Engineer: What surface does the binder cover on this target, a DUF2383 domain-containing protein from Flavobacterium?

The target sequence: MMNKEKSIVVLNNLLEINNERIEIYETAKKVTEENDLKDLFSEFQKTSAIFKSELVEELQKMGVVPVDVARNNSLLVRLWINFKAKLIGQDREDILNTLEYNEFVAIKSYKDTLSDNLDHLTAELHIMLKSQQLLLTAHHDKVKKLGDLMLS

The starting 70-residue minibinder: SPGDGRPLFEVYHVVTFAVREAAAAGRPVDMAELEARVQRILDENPGASPKVHEFAREFLQMVREDNAAR

A model of the two together, with the target as the first chain:
Amino acid sequence: MMNKEKSIVVLNNLLEINNERIEIYETAKKVTEENDLKDLFSEFQKTSAIFKSELVEELQKMGVVPVDVARNNSLLVRLWINFKAKLIGQDREDILNTLEYNEFVAIKSYKDTLSDNLDHLTAELHIMLKSQQLLLTAHHDKVKKLGDLMLS
Amino acid sequence: SPGDGRPLFEVYHVVTFAVREAAAAGRPVDMAELEARVQRILDENPGASPKVHEFAREFLQMVREDNAAR
């Protein structure tokens, strides 16, 4: 049986992870000169926008008005601003490392959600989140490969 | 700093998850539990620089102050 309250918490967490991913890639695009990298980052942002749409749909089925951004919680906004400040100011090599770390943590968040909530998630939600996690893994591998190639 | 990126992200996500969970429950964040989870991250990342420890301390304090204001 689904634990509705726990499912809402974990889905909102994943929604915010995708919001943060879109913002980090937007920052990366502003400091990146290569158009093919900018296009790749835009592809990843579109992917996270799709993931957000899927997460929002599931939250709405649970009768929740999803918080699309942490802007409705001033503490979450302040936490995000301070966290982002620690990451920004990096040179190009550091930006690629930052993107890889962000991808790693996003993937870990999905894996932990799937592992820790087997009893709380429906089979349908589990399949959806697993599909999102696998695509994030593919994107992480792309970023790492491109980072390695550009440094060589 | 080598090895800082991962624990920085992990601390941020553990803290924000705890804040969301507490808000959904209509309760203040359980600071003892949150501090223990953050300490576990630090213990699992012994190569982390003092900047990661300062970051963790700052974030825990921001939550503590928000709890007190509610």
């Amino acid at each position: 049986m689904m634990n509705k309250e726990k499912s809402i918490v974990v889905l909102n967490n994943l929604l915010e992870i995708n919001n943060e991913r879109i913002e980090i890639y937007e920052t990366a695009k502003k400091v990146t000169e290569e158009n093919d990298l900018k296009d790749l980052f835009s592809e990843f942002q579109k992917t996270s926008a799709i993931f957000k749409s899927e997460l929002v749909e599931e939250l709405q089925k649970m009768g929740v008005v999803p918080v699309d951004v942490a802007r409705n919680n001033s503490l979450l906004v302040r936490l995000w601003i301070n966290f982002k400040a620690k990451l920004i100011g990096q040179d190009r090599e550091d930006i690629l490392n930052t993107l890889e770390y962000n991808e790693f943590v996003a993937i870990k968040s999905y894996k932990d959600t799937l592992s820790d909530n087997l009893d709380h998630l429906t089979a349908e939600l589990h399949i959806m989140l697993k599909s999102q996690q696998l695509l994030l893994t593919a994107h992480h591998d792309k970023v790492k490969k491109l980072g390695d190639l550009m440094l060589s | 700093s080598p090895g800082d990126g991962r624990p920085l992200f992990e601390v941020y996500h553990v803290v924000t998850f705890a804040v969301r969970e507490a808000a959904a429950a209509g309760r203040p964040v359980d600071m003892a539990e949150l501090e223990a989870r953050v300490q576990r991250i630090l213990d699992e990342n012994p190569g982390a620089s003092p900047k990661v420890h300062e970051f963790a301390r700052e974030f825990l304090q921001m939550v503590r102050e928000d709890n007190a204001a509610r």

Analyst: It covers a mostly helical face, where the target's L75, L76, L79, W80 and F83 form a hydrophobic strip, with Y101 and V105 nearby and polar residues such as E20 and K86 alongside. The binder meets it with helices 1 and 3. All structures and binding outcomes here are computed predictions, with no experimental measurement behind them.

Engineer: The first step is V19→F, in binder helix 1. What happens?

Analyst: It is predicted to be neutral. Valine already touches the target's L75 and L76. Phenylalanine keeps those contacts and reaches N73 in a target loop, but the extra bulk brings no evident benefit. The starting design remains the parent.

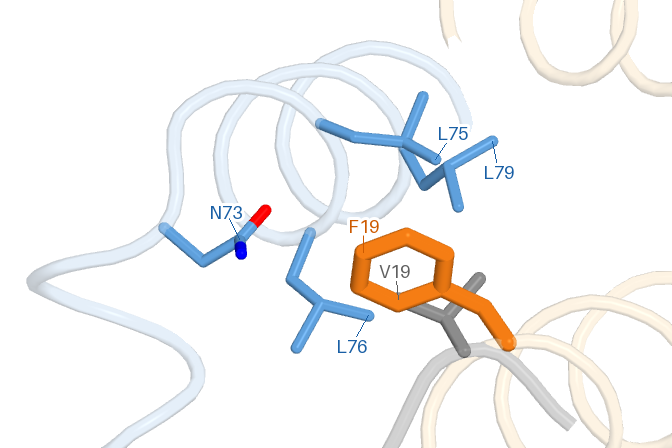
V19→F near target N73, L75, L76 and L79, with the old side chain gray, the new one orange and target residues blue. These views use one predicted model apiece and draw its polar contacts as dashes; some don't hold up in repeat predictions, and the text doesn't count them.

Engineer: What about Y12→R, in the same helix?

Analyst: Computed binding holds level. Tyrosine hydrogen-bonds to target E20 and lies against L79, W80 and F83. Arginine makes a salt bridge with E20 and still meets both aromatics, but gives up L79, while binder T16 loses L76 and L79. Charge pairing may offset the lost packing. Y12 stays.

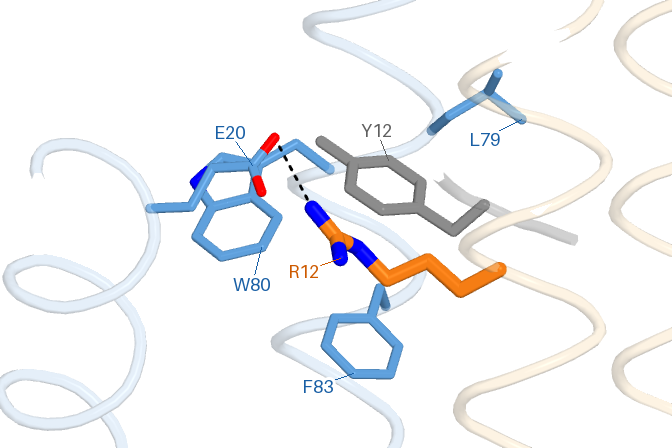
Y12→R with target E20, L79, W80 and F83.

Engineer: And F55→Y, in helix 3?

Analyst: The predicted effect is neutral. Phenylalanine touches target F83 and K86, whereas tyrosine retains only K86. Elsewhere, binder L8 picks up F83, F59 reaches K86 and M62 reaches N82, which may compensate. The mutation is not adopted.

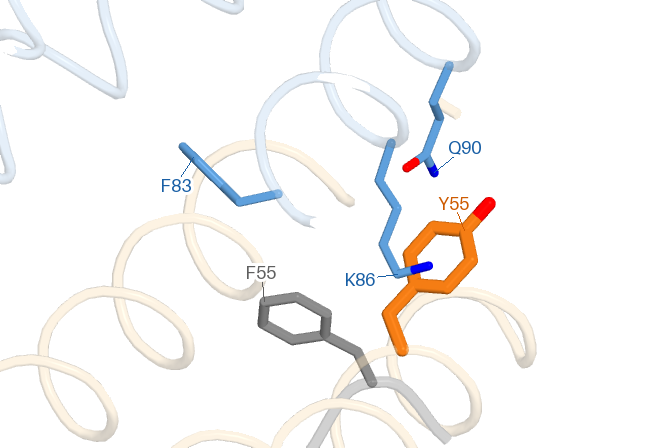
F55→Y beside target F83, K86 and Q90.

Engineer: How does E10→N fare, in helix 1?

Analyst: It leaves computed binding essentially unchanged. The glutamate has no steady partner on the target, while asparagine rests against Y101 and hydrogen-bonds to it. A polar contact must compete with water, so its net worth may be small. The parent keeps E10.

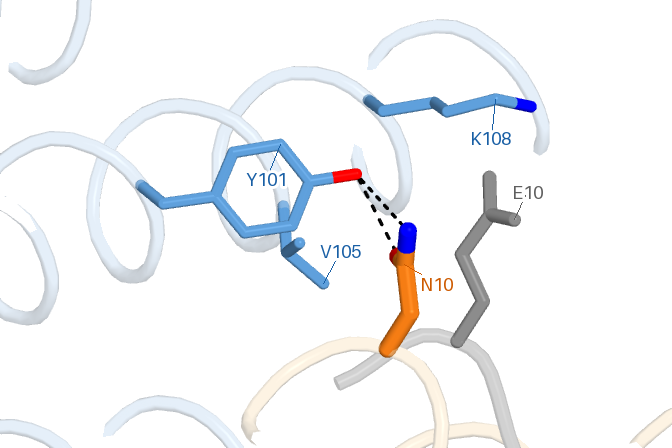
E10→N near target Y101, V105 and K108.

Engineer: What does the neighboring F9→Y do?

Analyst: This mutation is predicted to stabilize the complex. Phenylalanine sits among target I24, F83, L87, Y101, N102 and V105. Tyrosine trades L87 for T98, keeps the others and hydrogen-bonds to N102. The backbone of binder G5 also gains a hydrogen bond to T98. The site seems to suit a ring with a polar tip, and the Y9 design becomes the parent.

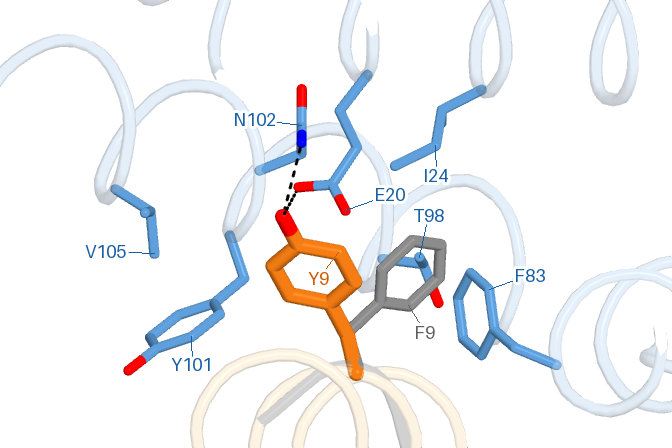
F9→Y, with the old binder superimposed on the new pose, among target E20, I24, F83, T98, Y101, N102 and V105.

Engineer: On that parent, what comes of F59→L in helix 3?

Analyst: Computed binding goes up. Phenylalanine contacts target L79, N82 and F83, and leucine lets go of F83. Meanwhile binder F55 gains N82, and E58 forms a salt bridge with K86. A smaller side chain may let helix 3 settle more comfortably against the target. L59 joins Y9 in the new parent.

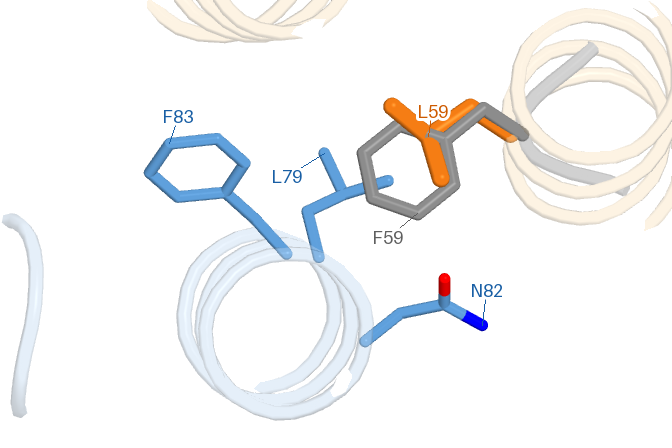
F59→L against target L79, N82 and F83.

Engineer: What if S1→N, in the N-terminal loop, comes together with Y9→Q?

Analyst: The pair is predicted to be strongly deleterious. Serine only grazes target E93, and the asparagine makes a backbone hydrogen bond with D94. Glutamine preserves the hydrogen bond to N102 but loses I24, V105 and a hydrogen bond that Y9 makes to E20 in this parent. Binder L8 also leaves F83. Removing the ring is a plausible cause, though the mutations are not separated. Neither is kept.

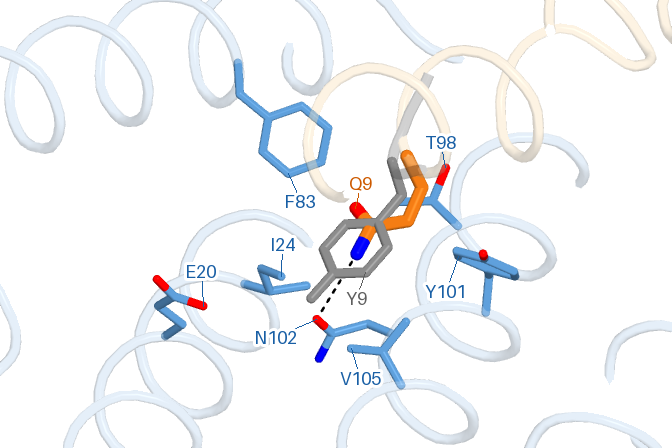
Y9→Q among target E20, I24, F83, T98, Y101, N102 and V105.

Engineer: How does F55→Y behave now that the parent has Y9 and L59?

Analyst: Here computed binding goes down sharply. Phenylalanine touches target N82, F83 and K86, and tyrosine again holds only K86. This time binder L8 loses F83 and K86, and Y9 loses its hydrogen bond to E20. The same mutation is neutral in the starting design, so its cost depends on the surrounding sequence. Perhaps F55's contact with F83 matters more once position 59 no longer reaches it. F55 is retained.

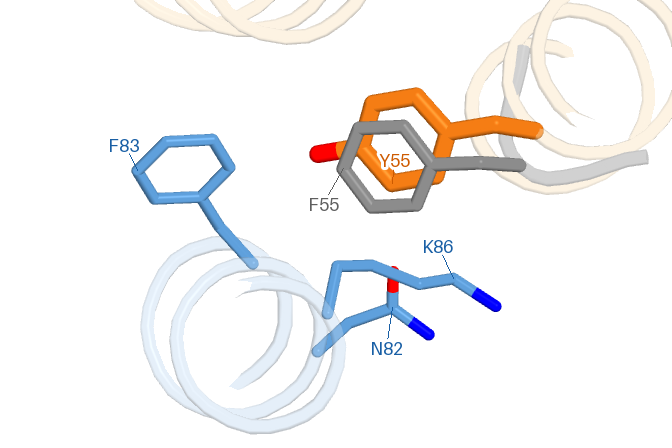
F55→Y with target N82, F83 and K86.

Engineer: What about G5→S with R6→W, near the start of helix 1?

Analyst: Together they are predicted to destabilize the complex greatly. Glycine makes a backbone hydrogen bond with target T98, while serine bonds to both T98 and Q90. Arginine touches Y101 and has a backbone hydrogen bond with N97. Tryptophan drops that bond, keeps Y101 and adds F104. Binder L8 loses F83, but the contacts do not readily explain so large a fall or single out either mutation. The parent stands.

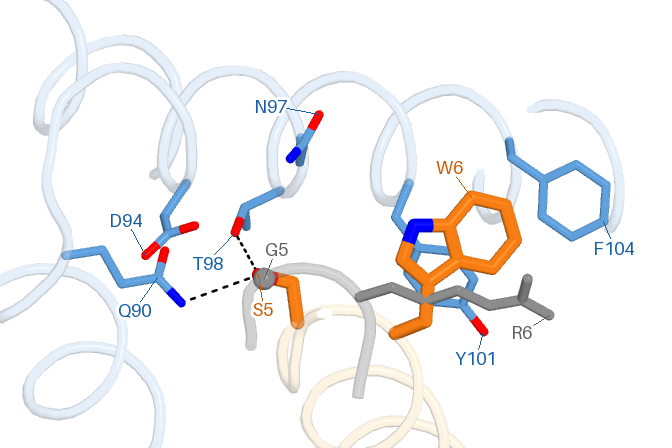
G5→S and R6→W near target Q90, D94, N97, T98, Y101 and F104.

Engineer: And D4→P with R6→Y, in the same stretch?

Analyst: There is a large drop in computed binding. Proline removes a negative charge close to target D94 and contacts D94 and N97, which looks favorable in isolation. Tyrosine stays against Y101, but the backbone hydrogen bonds from position 6 to N97 and from G5 to T98 both vanish. Either mutation might disturb how this end of the helix sits, and both are discarded.

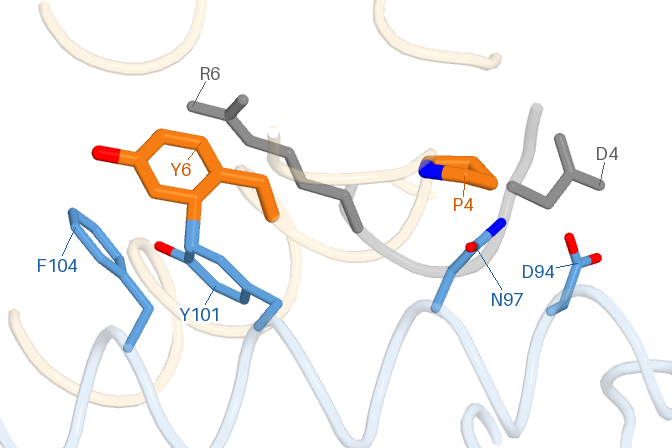
D4→P and R6→Y beside target D94, N97, Y101 and F104.

Engineer: What is the result of M62→I, in helix 3?

Analyst: It is predicted to be neutral. Isoleucine touches target R78 and L79 just as methionine does, so either hydrophobic side chain appears adequate. Binder G3 and D4 gain backbone hydrogen bonds with D94, and V63 reaches L79, without a net advantage. The parent is unchanged.

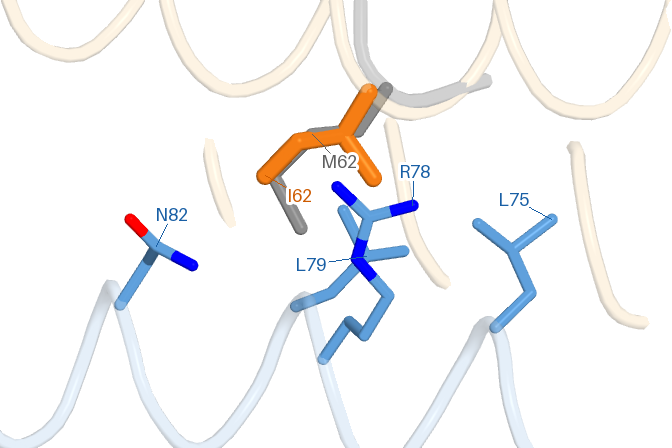
M62→I with target L75, R78, L79 and N82.

Engineer: Suppose R20→K, in helix 1, is combined with M62→L?

Analyst: The combination is predicted to be beneficial. In this parent R20 touches only target L76. Lysine keeps that contact and adds a salt bridge with E16, using both its hydrocarbon stem and its charged tip. Leucine meets the same R78 and L79 as methionine. The salt bridge is the visible difference, but leucine's shape or helix preference could contribute, so the credit stays with the pair. Both enter the parent.

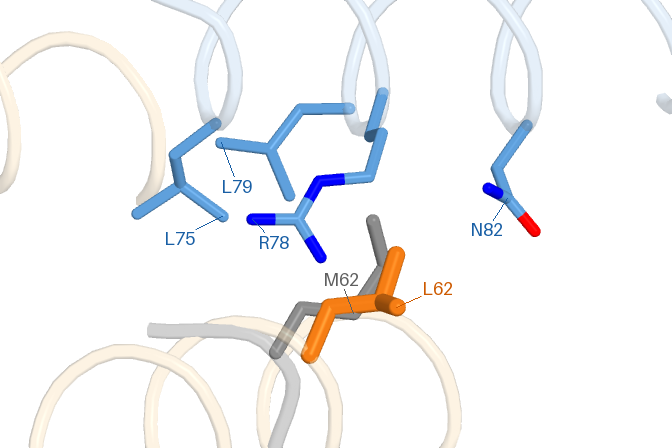
M62→L with target L75, R78, L79 and N82.

Engineer: What does N45→H do, in a binder loop?

Analyst: Computed binding barely moves. Neither asparagine nor histidine makes a lasting contact with the target, which fits a position away from the interface. N45 remains.

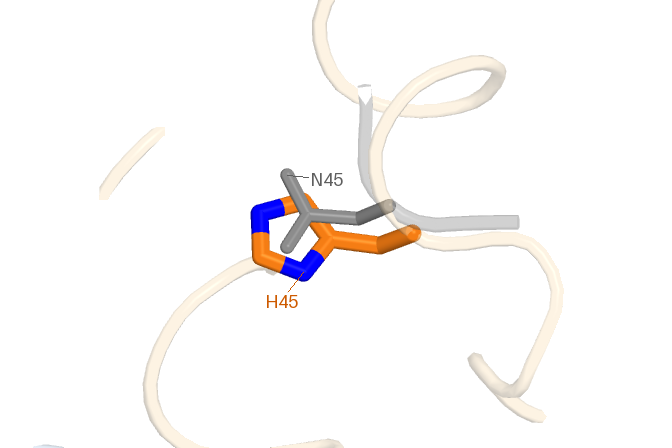
N45→H, with no target residue close enough to be drawn.

Engineer: How about R6→Q together with F55→V?

Analyst: The predicted effect is severely deleterious. Glutamine touches target Y101 as arginine does, but valine loses N82 and F83 and keeps only K86. Binder L8 parts from F83 and K86, and G5 loses its backbone hydrogen bond with T98. The pattern resembles F55→Y on the L59 parent, which suggests a role for position 55, though R6→Q could share the blame. Neither carries forward.

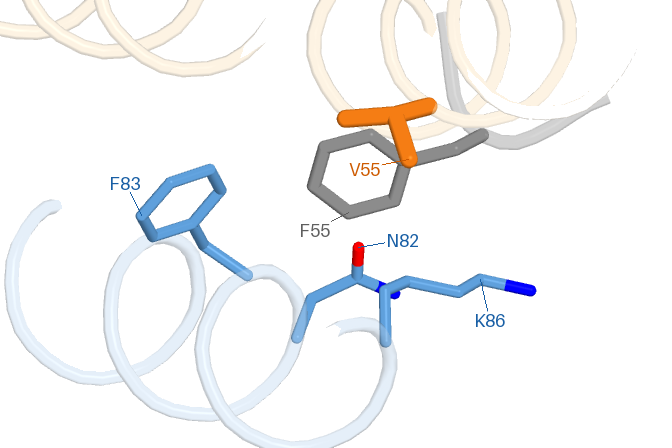
F55→V near target N82, F83 and K86.

Engineer: What happens with the reversion Y9→F?

Analyst: It is predicted to destabilize the complex. Phenylalanine keeps tyrosine's packing with target I24, F83, T98, Y101, N102 and V105, but cannot hydrogen-bond to N102. With the other contacts preserved, this supports the inference that the hydroxyl itself is useful. The parent keeps Y9.

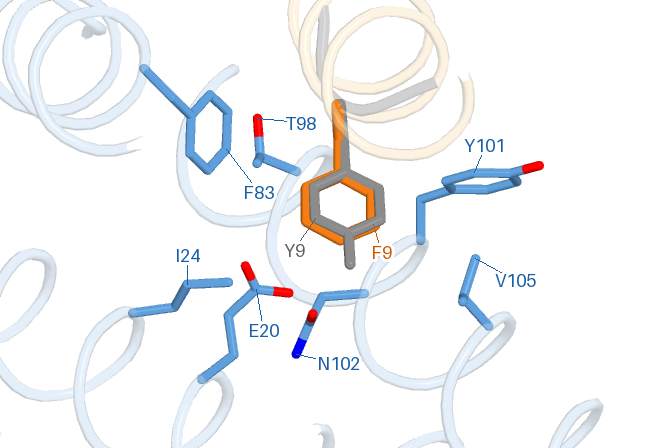
Y9→F among target E20, I24, F83, T98, Y101, N102 and V105.

Engineer: And L59→Q?

Analyst: That step is predicted to be neutral. Leucine lies against target L79 and N82. Glutamine still touches L79 and forms hydrogen bonds with its backbone and with N82, which may repay the cost of placing an amide there. The position seems to accept either polarity in a medium-sized side chain. L59 stays.

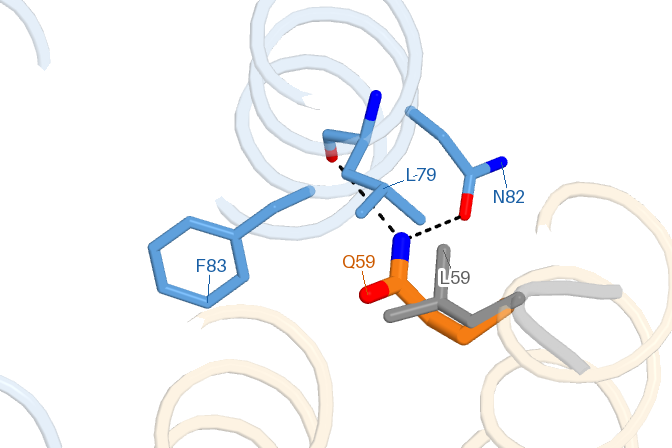
L59→Q beside target L79, N82 and F83.

Engineer: Which design comes out best overall?

Analyst: The one carrying F9→Y, R20→K, F59→L and M62→L. Its computed binding is far better than that of the start, and its interface is predicted with confidence.

Its sequence: SPGDGRPLYEVYHVVTFAVKEAAAAGRPVDMAELEARVQRILDENPGASPKVHEFARELLQLVREDNAAR

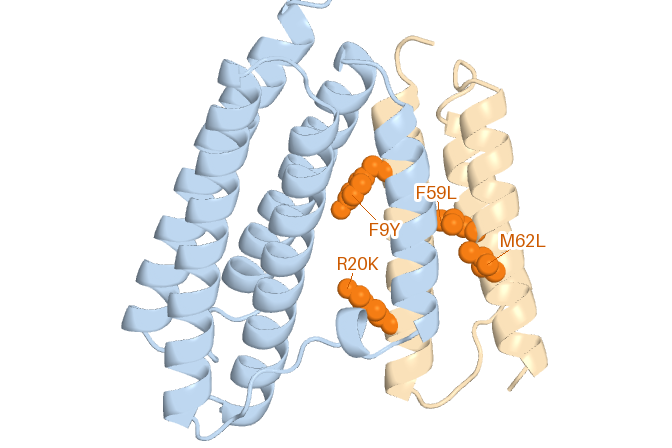
The whole final complex, with the target pale blue, the binder pale orange and the side chains that differ from the start as orange spheres.

Engineer: So what does this target want from a binder?

Analyst: In helix 1, the predictions favor tyrosine at binder position 9, with its ring among target I24, F83, Y101 and V105 and its hydroxyl at N102. Position 12 can be tyrosine or arginine, both able to pair with E20 while lying against W80 and F83. Binder V15, T16 and V19 cover the target's leucine strip, and a larger residue at 19 offers no computed gain.

In helix 3, they favor phenylalanine at 55, against target N82, F83 and K86, and a medium-sized residue such as leucine or glutamine at 59. Position 62 suits an aliphatic side chain against R78 and L79, with leucine favored in combination with K20, which pairs with target E16. Binder E54 and E58 complement the charge of target K86.

The predictions argue against removing the hydroxyl at 9, or replacing F55 once L59 is present. Losing the ring at 9 and altering binder positions 4 to 6 also call for caution, although that evidence comes only from paired mutations. Added contacts alone often bring no predicted benefit, and all the large computed losses coincide with binder L8 leaving target F83 or binder G5 losing its backbone bond with target T98.